Q: The target is the ascorbate-specific PTS system EIIA component from Gammaproteobacteria.

Target sequence: MITEKHVALNIATDSPQDAICQVGQLMVNNGLVEPSYIEGMLHIYEEFGPYWVLTHGLAMPHARPEDGAIESGFVIMTLEQPLNFGHEEHDPVSIVIGMSATDQNKHIENIQQLTQVLNNKQKINMIMQAKEYPEVIEIMNR

Starting minibinder sequence: MSRRLRKLPAPIALSFLGELARRGGEKDVLESILDFFKTLKSEKDKEQAKRIIKYWLPDEYDEIIEAIESQ

A model of the two together, with the target as the first chain:
């Protein structure tokens, strides 16, 4: 279950790598991943490009469990200004979701919850406009 | 489960499916990977997905590619 610690709103970033580092640090601070997971996410960005940038301007950077996953969960970060990750169709990005998975059932549940948000443009717009974490929590649970 | 994953871009859904397969839930995962591959239309996307599958599922890669190509 996500809480205030899992949400960071209106974050200033100056590059895709900075955004990945900041969402990764939020995951570290919540005990979801080790710092090495950030290196894993940067490697995937460098090697495979921004394939995890989705329609409606939402990015889901991730790494492999062996890169440093500690606990299944996700964090939500919104950006002060939209950012181009280099995706040919879905840039710019305003929402960055970091995900860690160590348990199959929890990972499936997290994917299902996120899919409900991803398929709802209204929920995505409400998250982009949220000023306080309780707004984000309510959108994610509804 | 596989139907909900079809709503994600195939490379990211395959990354999540790779995590599931590595933890022992292989039966539904393989079918989901095959289903996602059927949705890929460009050769560029297909090659990228294969590289991602190899990165996430190196031990299962040859079996998965054979299954994809046998369709």
């Amino acid at each position: 279950m996500i809480t205030e610690k899992h949400v960071a709103l209106n974050i200033a970033t100056d590059s895709p790598q900075d955004a990945i580092c900041q969402v990764g640090q939020l995951m570290v601070n919540n005990g979801l991943v080790e710092p090495s997971y950030i290196e894993g996410m940067l490697h995937i960005y460098e090697e495979f490009g921004p394939y995890w940038v989705l329609t409606h301007g939402l990015a889901m950077p991730h790494a492999r469990p062996e890169d440093g996953a500690i606990e299944s969960g996700f964090v939500i970060m919104t950006l002060e200004q939209p950012l181009n990750f280099g995706h040919e169709e879905h840039d710019p990005v305003s929402i960055v979701i970091g995900m860690s998975a160590t348990d199959q059932n929890k990972h499936i549940e997290n994917i299902q919850q996120l899919t409900q948000v991803l398929n709802n443009k209204q929920k995505i717009n409400m998250i982009m406009q949220a000023k306080e974490y309780p707004e984000v929590i309510e959108i994610m649970n509804r | 489960m596989s139907r909900r994953l079809r709503k994600l871009p195939a490379p990211i859904a395959l990354s999540f499916l790779g995590e599931l397969a590595r933890r022992g839930g292989e039966k539904d995962v393989l079918e989901s990977i095959l289903d996602f591959f059927k949705t890929l239309k460009s050769e560029k996307d297909k090659e990228q997905a294969k590289r991602i599958i190899k990165y996430w599922l190196p031990d299962e890669y040859d079996e998965i590619i054979e299954a994809i190509e046998s369709q």

All structures and binding effects here are computed, not measured.

The binder's Pro11 rests against target Tyr51. How would Pro11Gly change engagement with the target?

A: It leaves predicted engagement about the same. Glycine only grazes Tyr51, which suggests that the proline ring contributes little. The starting design remains the current lead.

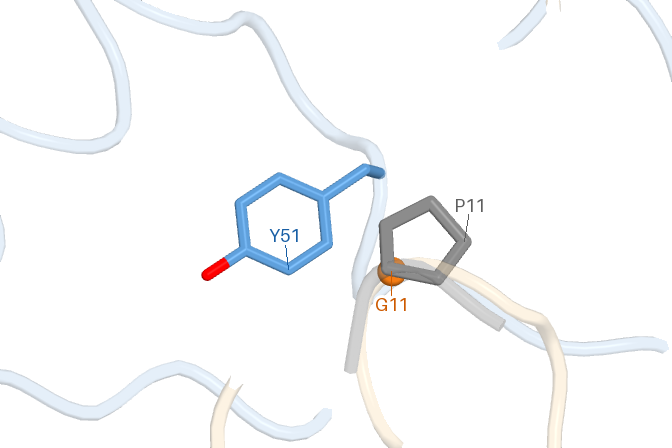
Pro11Gly beside target Tyr51, with the old side chain in gray, the new one in orange and target residues in blue. Each close-up shows one of several predicted models, with close polar atoms joined by dashes; the description keeps to bonds found in a majority of the models.

Q: Leu20, in binder helix 2, touches target Gln104, His107 and Ile108. How does the Leu20Phe mutant compare with the current lead in affinity?

A: Its predicted affinity is a close match, so leucine stays. Phenylalanine finds no lasting contact, implying that the leucine's packing is dispensable here.

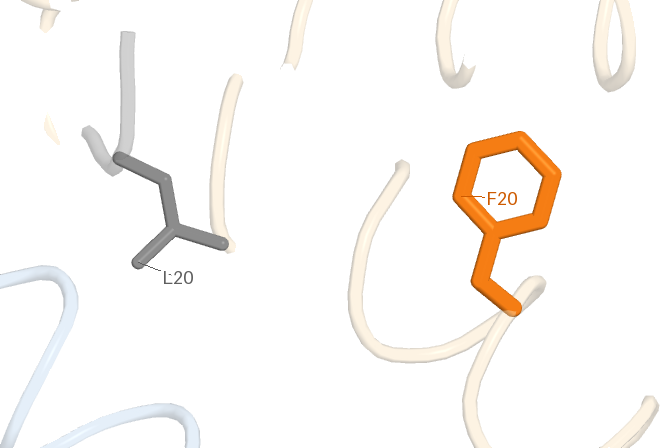
Leu20Phe, with the old binder superimposed on the new pose.

Q: Trp56, in binder helix 4, lies against target Ile44, His62, Ala63 and Arg64. Does Trp56Phe cost us any binding?

A: No, it gains predicted binding and becomes the current lead. Phenylalanine keeps the His62 and Arg64 contacts, while binder Leu8 now reaches target Ile111. The smaller ring may let the binder settle more comfortably.

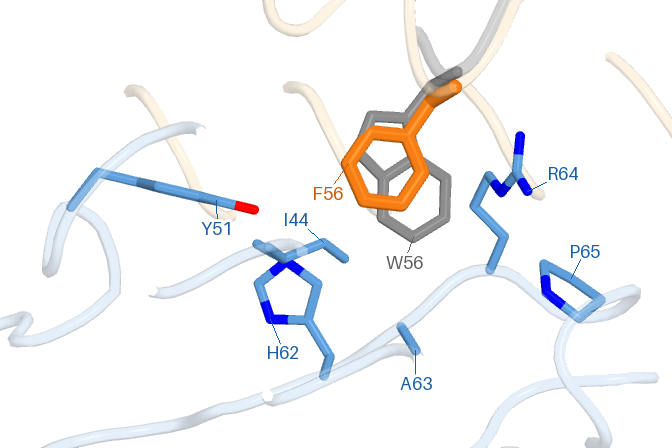
Trp56Phe among target Ile44, Tyr51, His62, Ala63, Arg64 and Pro65.

Q: That Leu8 sits in a loop, and Tyr55 in binder helix 4 meets target His43, Ile44, Phe48 and Arg64. Would Leu8Ala + Tyr55Leu help or hurt?

A: Hurt, and badly, in the prediction. The mutant has no reliable placement on the target. Losing the broad aromatic ring is a plausible cause, but the two replacements cannot be separated.

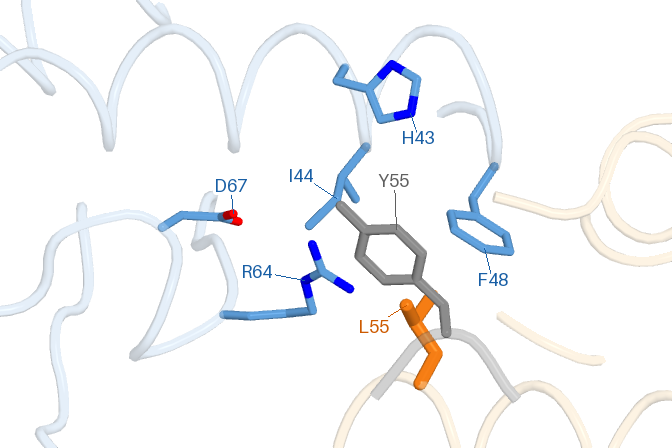
Tyr55Leu near target His43, Ile44, Phe48 and Arg64.

Q: Tyr55Phe + Phe56Tyr keeps both binder rings, moving the hydroxyl from the one by target Phe48 to the one on target His62 and Arg64. Any binding penalty?

A: Yes, a predicted penalty. The pose is too uncertain to read contacts from. Position 55 may miss its hydroxyl, position 56 may accommodate one poorly, or both.

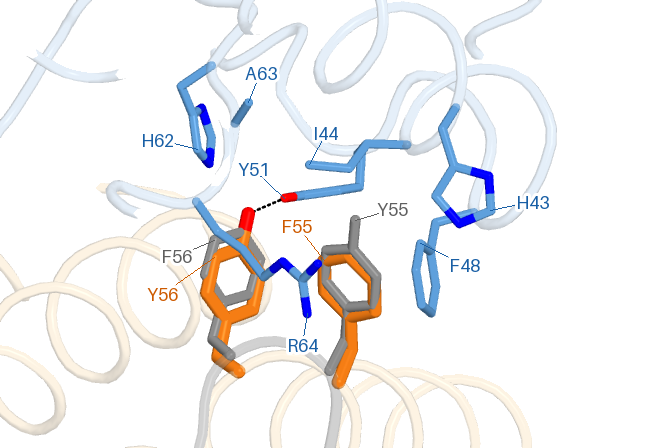
Tyr55Phe + Phe56Tyr with target His43, Ile44, Phe48, His62 and Arg64.

Q: Gly24, in a binder loop, just brushes target Gln104. Is Gly24Leu bad news for binding?

A: No, the prediction is neutral, and glycine stays. Leucine reaches target Ile108, but the binder shifts and its Phe16 leaves target His107. The gain and loss may cancel.

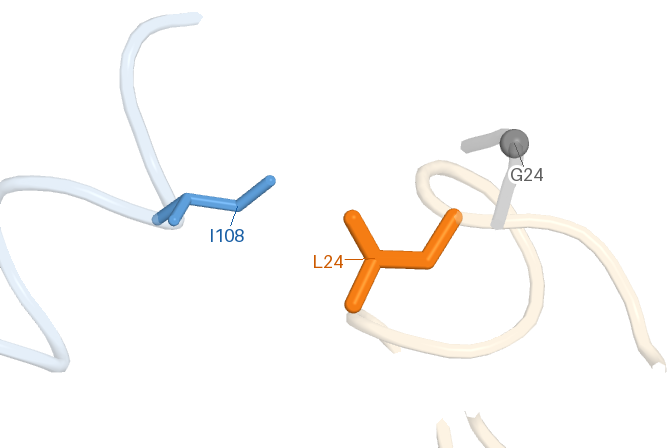
Gly24Leu beside target Ile108, with the old binder superimposed on the new pose.

Q: Phe16, in binder helix 2, nestles among target Met60, Met99, His107 and Ile111. How would Phe16Leu change engagement?

A: Modelled engagement hardly changes, although leucine retains only Ile111. The contacts do not explain why so much packing can go at so little cost. The current lead keeps Phe16.

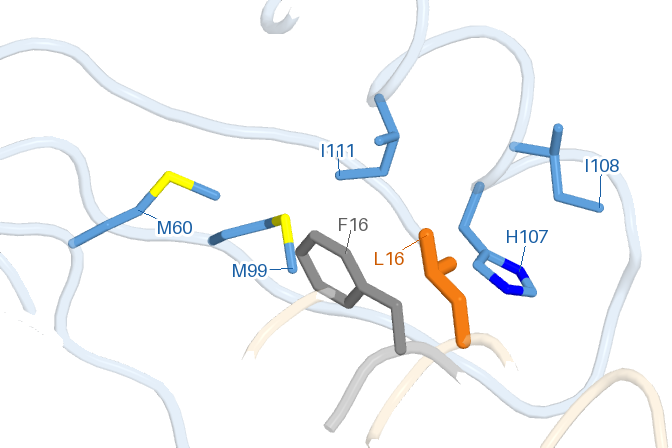
Phe16Leu among target Met60, Met99, His107 and Ile111.

Q: Binder Leu20 currently touches target Gln104 and His107. How does Leu20Ile compare in affinity?

A: It is predicted to be about level and is not kept. Isoleucine makes no stable contact, and the pose moves, separating binder Leu8, Pro9 and Ile12 from target Ile111, Leu54 and Met60, respectively. Position 20 seems tolerant of different hydrophobic shapes.

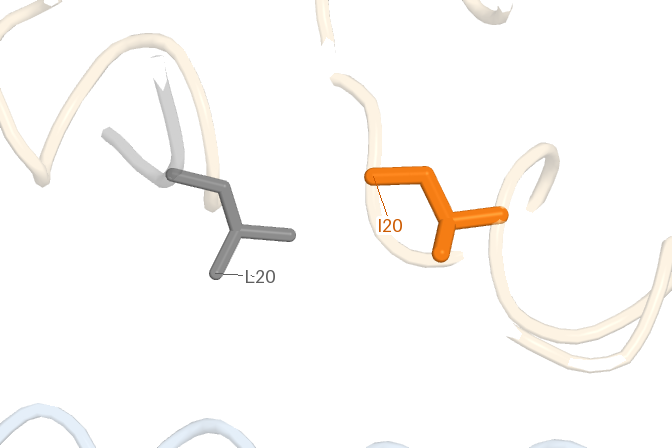
Leu20Ile, with the old binder superimposed on the new pose.

Q: Tyr55Gly removes the binder ring lying against target His43, Ile44, Phe48 and Arg64. Does that cost us anything?

A: Yes, a great deal of predicted binding is lost, and no dependable pose emerges. This single replacement shows that position 55 matters. Glycine probably both empties the contact patch and destabilizes helix 4.

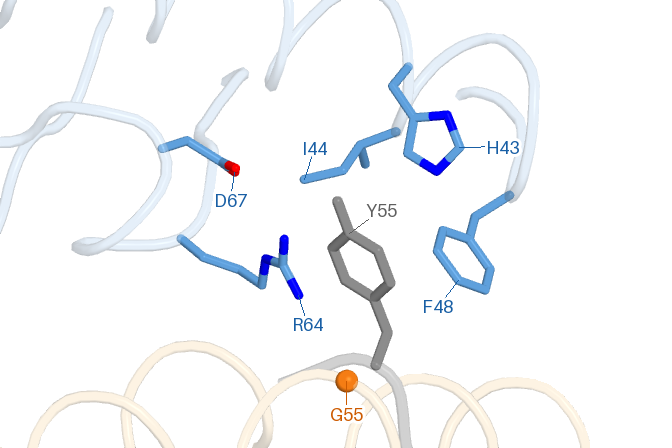
Tyr55Gly overlaid on the earlier design's pose, near target His43, Ile44, Phe48 and Arg64.

Q: Met1, at the binder's N-terminus, leans on target Ile108. Would Met1Leu help or hurt the interaction?

A: Help, according to the prediction, so it joins Trp56Phe in the current lead. Leucine itself scarcely reaches Ile108, so the benefit may be indirect. Binder Ile12 gains target Tyr51 and Trp52, binder Leu8 trades target Ile111 for Thr115, and binder Phe16 loses target His107.

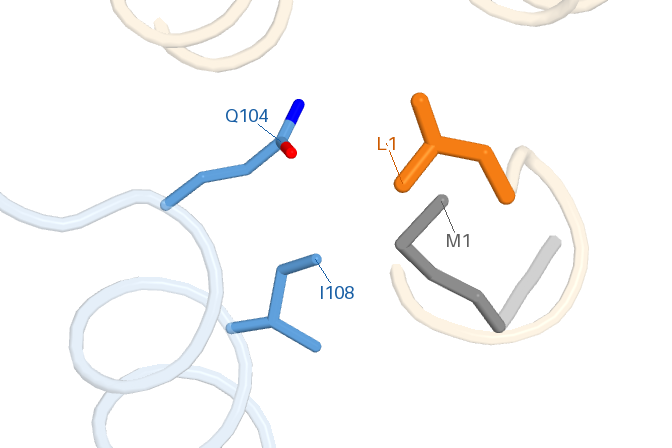
Met1Leu near target Gln104 and Ile108.

Q: Arg22, in binder helix 2, forms a salt bridge with target Glu66, close to the like-charged target Arg64. Binder Phe56 touches target Ile44, His62 and Arg64. Any penalty from Arg22His + Phe56Tyr?

A: Yes, computed binding falls. His22 touches target Pro65 and Glu66 without a salt bridge, Tyr56 hydrogen-bonds to His62, and binder Leu8 leaves target Thr115. The new hydrogen bond may not repay the lost charge pair, though either replacement could be responsible.

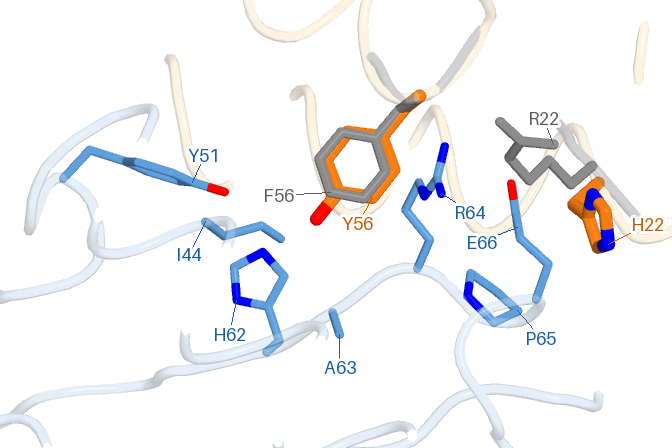
Arg22His + Phe56Tyr with target Ile44, His62, Arg64, Pro65 and Glu66.

Q: Glu19, in binder helix 2, touches target Pro65 and hydrogen-bonds to target His107. Binder Tyr55 has its usual packing plus a hydrogen bond to target Arg64. Is Glu19Asn + Tyr55Arg bad news?

A: Yes, predicted binding suffers severely, and the binder cannot be placed with confidence. Exchanging the ring for a positive charge near Arg64 is a likely problem, but the shorter asparagine may contribute.

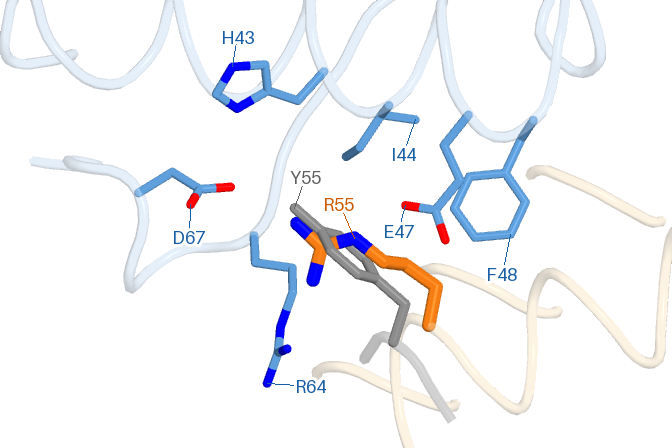
Tyr55Arg near target His43, Ile44, Glu47, Phe48 and Arg64.

Q: Glu19Ile + Leu57Ala changes the same glutamate, by target Pro65 and His107, and a binder loop residue with no lasting target contact. How would engagement change?

A: Predicted engagement strengthens greatly, and both replacements enter the current lead. Ile19 fits against target Pro65, Thr102 and Asp103, while Ala57 still makes no regular contact. Binder Phe16 regains target His107, and binder Leu20 and Arg23 engage Asp103. Some packing goes: binder Ser15, Leu20 and Arg22 lose it with target His62, Gln104 and Glu66, respectively.

A nonpolar side chain probably suits the proline ring and avoids placing negative charge near Asp103. Still, an indirect contribution from Ala57 cannot be excluded.

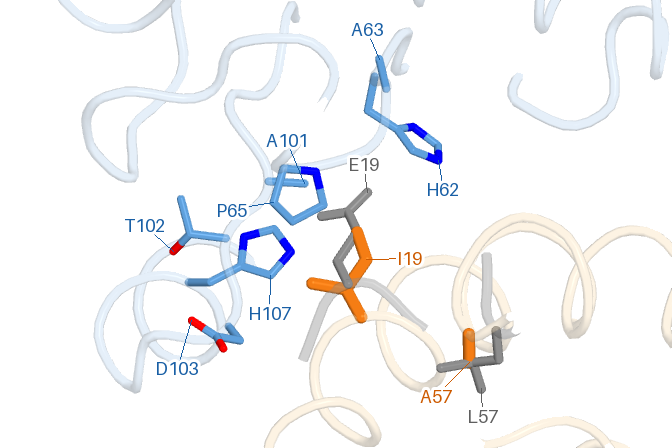
Glu19Ile + Leu57Ala with target Pro65, Thr102, Asp103 and His107.

Q: Lys7, in a binder loop, touches target Asn119, and binder Leu20 now rests on target Asp103 and Ile108. How does Lys7Gly + Leu20Asn compare with the current lead?

A: It falls short in predicted affinity. Gly7 loses its contact, and Asn20 only skims target Asn105, His107 and Ile108. Binder Ile19 leaves target Thr102 and Asp103, and binder Arg23 loses its hydrogen bond to Asp103. A polar residue at 20 may loosen this patch, though a more flexible loop could also matter.

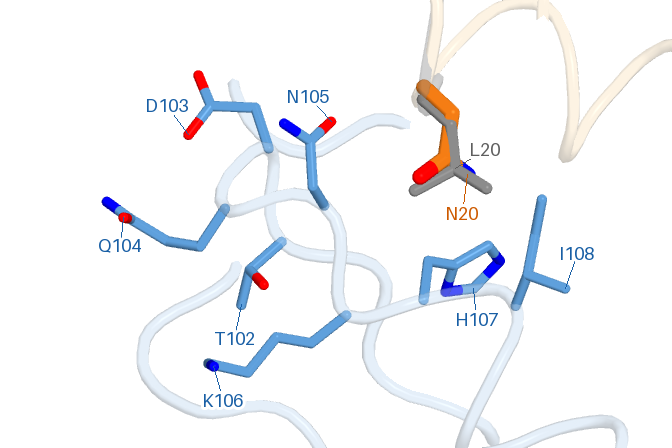
Leu20Asn near target Asp103, Asn105, His107 and Ile108.

Q: Arg22Gly removes the binder side chain that pairs with target Glu66. Does it cost any binding?

A: Yes, the predicted loss is large. Glycine holds no contact, binder Leu20 leaves target Asp103 and Ile108, and binder Arg23 loses its bond to Asp103. The salt bridge probably anchors this stretch, and glycine may also weaken the helix.

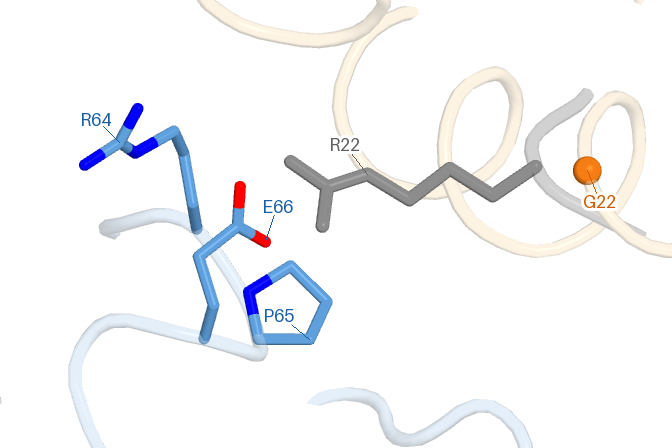
Arg22Gly beside target Arg64, Pro65 and Glu66.

Q: Lys7Arg keeps the binder's positive charge against target Asn119. Any binding penalty?

A: None predicted, and no bonus either, so lysine stays. Arginine adds a hydrogen bond to Asn119, which may be worth little more than the bonds to water that it replaces.

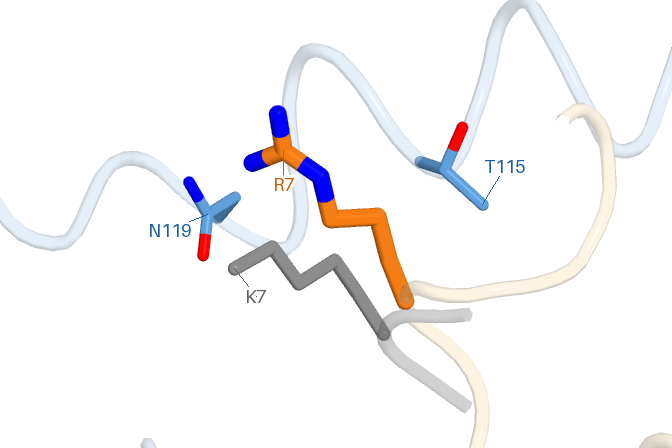
Lys7Arg near target Thr115 and Asn119.

Q: Binder Arg22 pairs with target Glu66, while its helix neighbor Arg23 hydrogen-bonds to target Asn105 and the Asp103 backbone. Is Arg22Tyr + Arg23Asp bad news?

A: Yes, modelled binding drops sharply. Neither new residue keeps hold of the target, and distant contacts rearrange, with binder Leu5 leaving target Ile111 and binder Ile12 trading target Tyr51 for Met60. Losing both positive charges and adding a negative one probably suits this acidic region poorly, though each replacement's share is unknown.

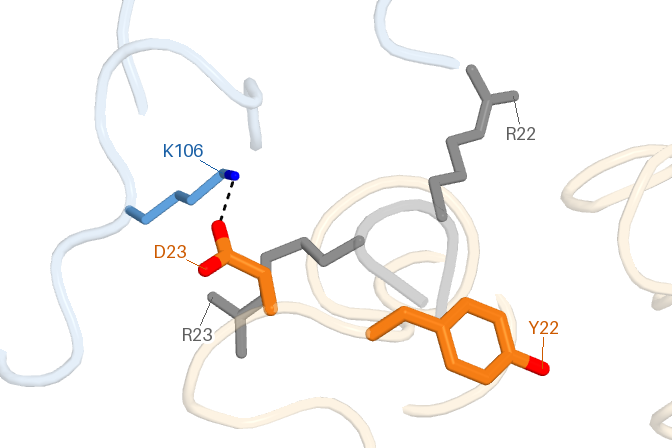
Arg22Tyr + Arg23Asp near target Lys106, with the old binder superimposed on the new pose.

Q: Binder Ile19 sits against target Pro65, Thr102 and Asp103. Would Ile19Val help or hurt?

A: Neither, really, in the prediction, and isoleucine stays. Valine keeps those partners and adds target Ala101, so either branched nonpolar side chain appears to fit.

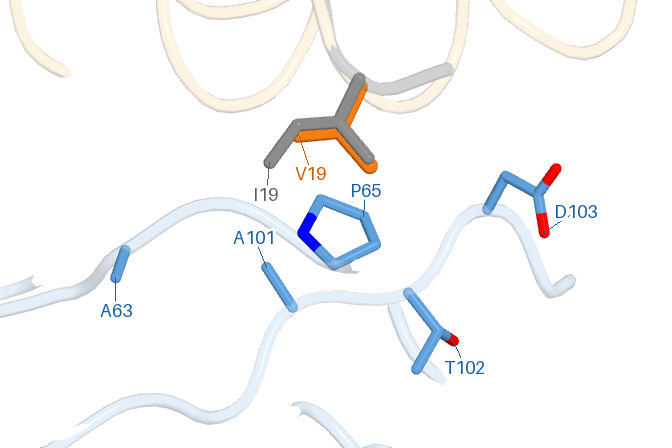
Ile19Val among target Pro65, Ala101, Thr102 and Asp103.

Q: Binder Tyr55 still lies against target His43, Ile44, Phe48 and Arg64. How would Tyr55Arg alone change engagement?

A: It weakens predicted engagement. Arginine forms a salt bridge with target Glu47 and still touches Phe48 and Arg64, but it loses His43 and Ile44 and brings like charge close to Arg64. The bridge apparently cannot make up for the tyrosine's fit.

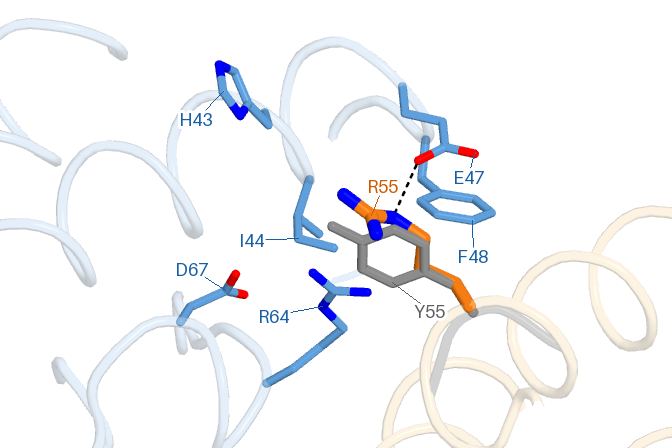
Tyr55Arg with target His43, Ile44, Glu47, Phe48 and Arg64.

Q: Which design comes out best overall?

A: The one carrying Met1Leu + Glu19Ile + Trp56Phe + Leu57Ala. It is predicted to bind far better than the start, with a confidently modelled interface.

Final sequence: LSRRLRKLPAPIALSFLGILARRGGEKDVLESILDFFKTLKSEKDKEQAKRIIKYFAPDEYDEIIEAIESQ

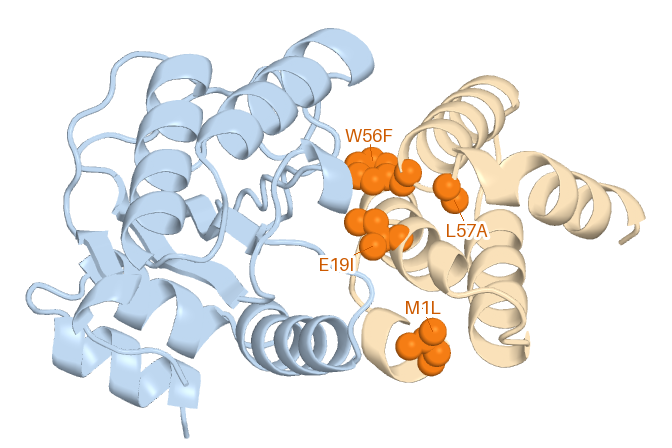
The final complex, with the target in pale blue, the binder in pale orange and side chains that differ from the start as orange spheres.

Q: What does this target want from a binder?

A: On binder helix 4, the predictions favor tyrosine at 55, against target His43, Ile44, Phe48 and Arg64, and phenylalanine over tryptophan at 56, beside target His62. On helix 2, they favor arginine at 22 to pair with target Glu66, and isoleucine or valine at 19 against target Pro65, Thr102 and Asp103, although the gain there comes together with Ala57. Binder Arg23 looks worth keeping for its hydrogen bonds, but it is never changed alone. Leucine is preferred to methionine at position 1.

Binder positions 7, 11, 16, 20 and 24 tolerate the single replacements tried, and an added contact does not by itself improve predicted binding. The predictions argue against replacing Tyr55 or stripping the positive charge from position 22. Less certainly, since the evidence comes from paired replacements, they also disfavor tyrosine at 56, asparagine at 20 and aspartate at 23.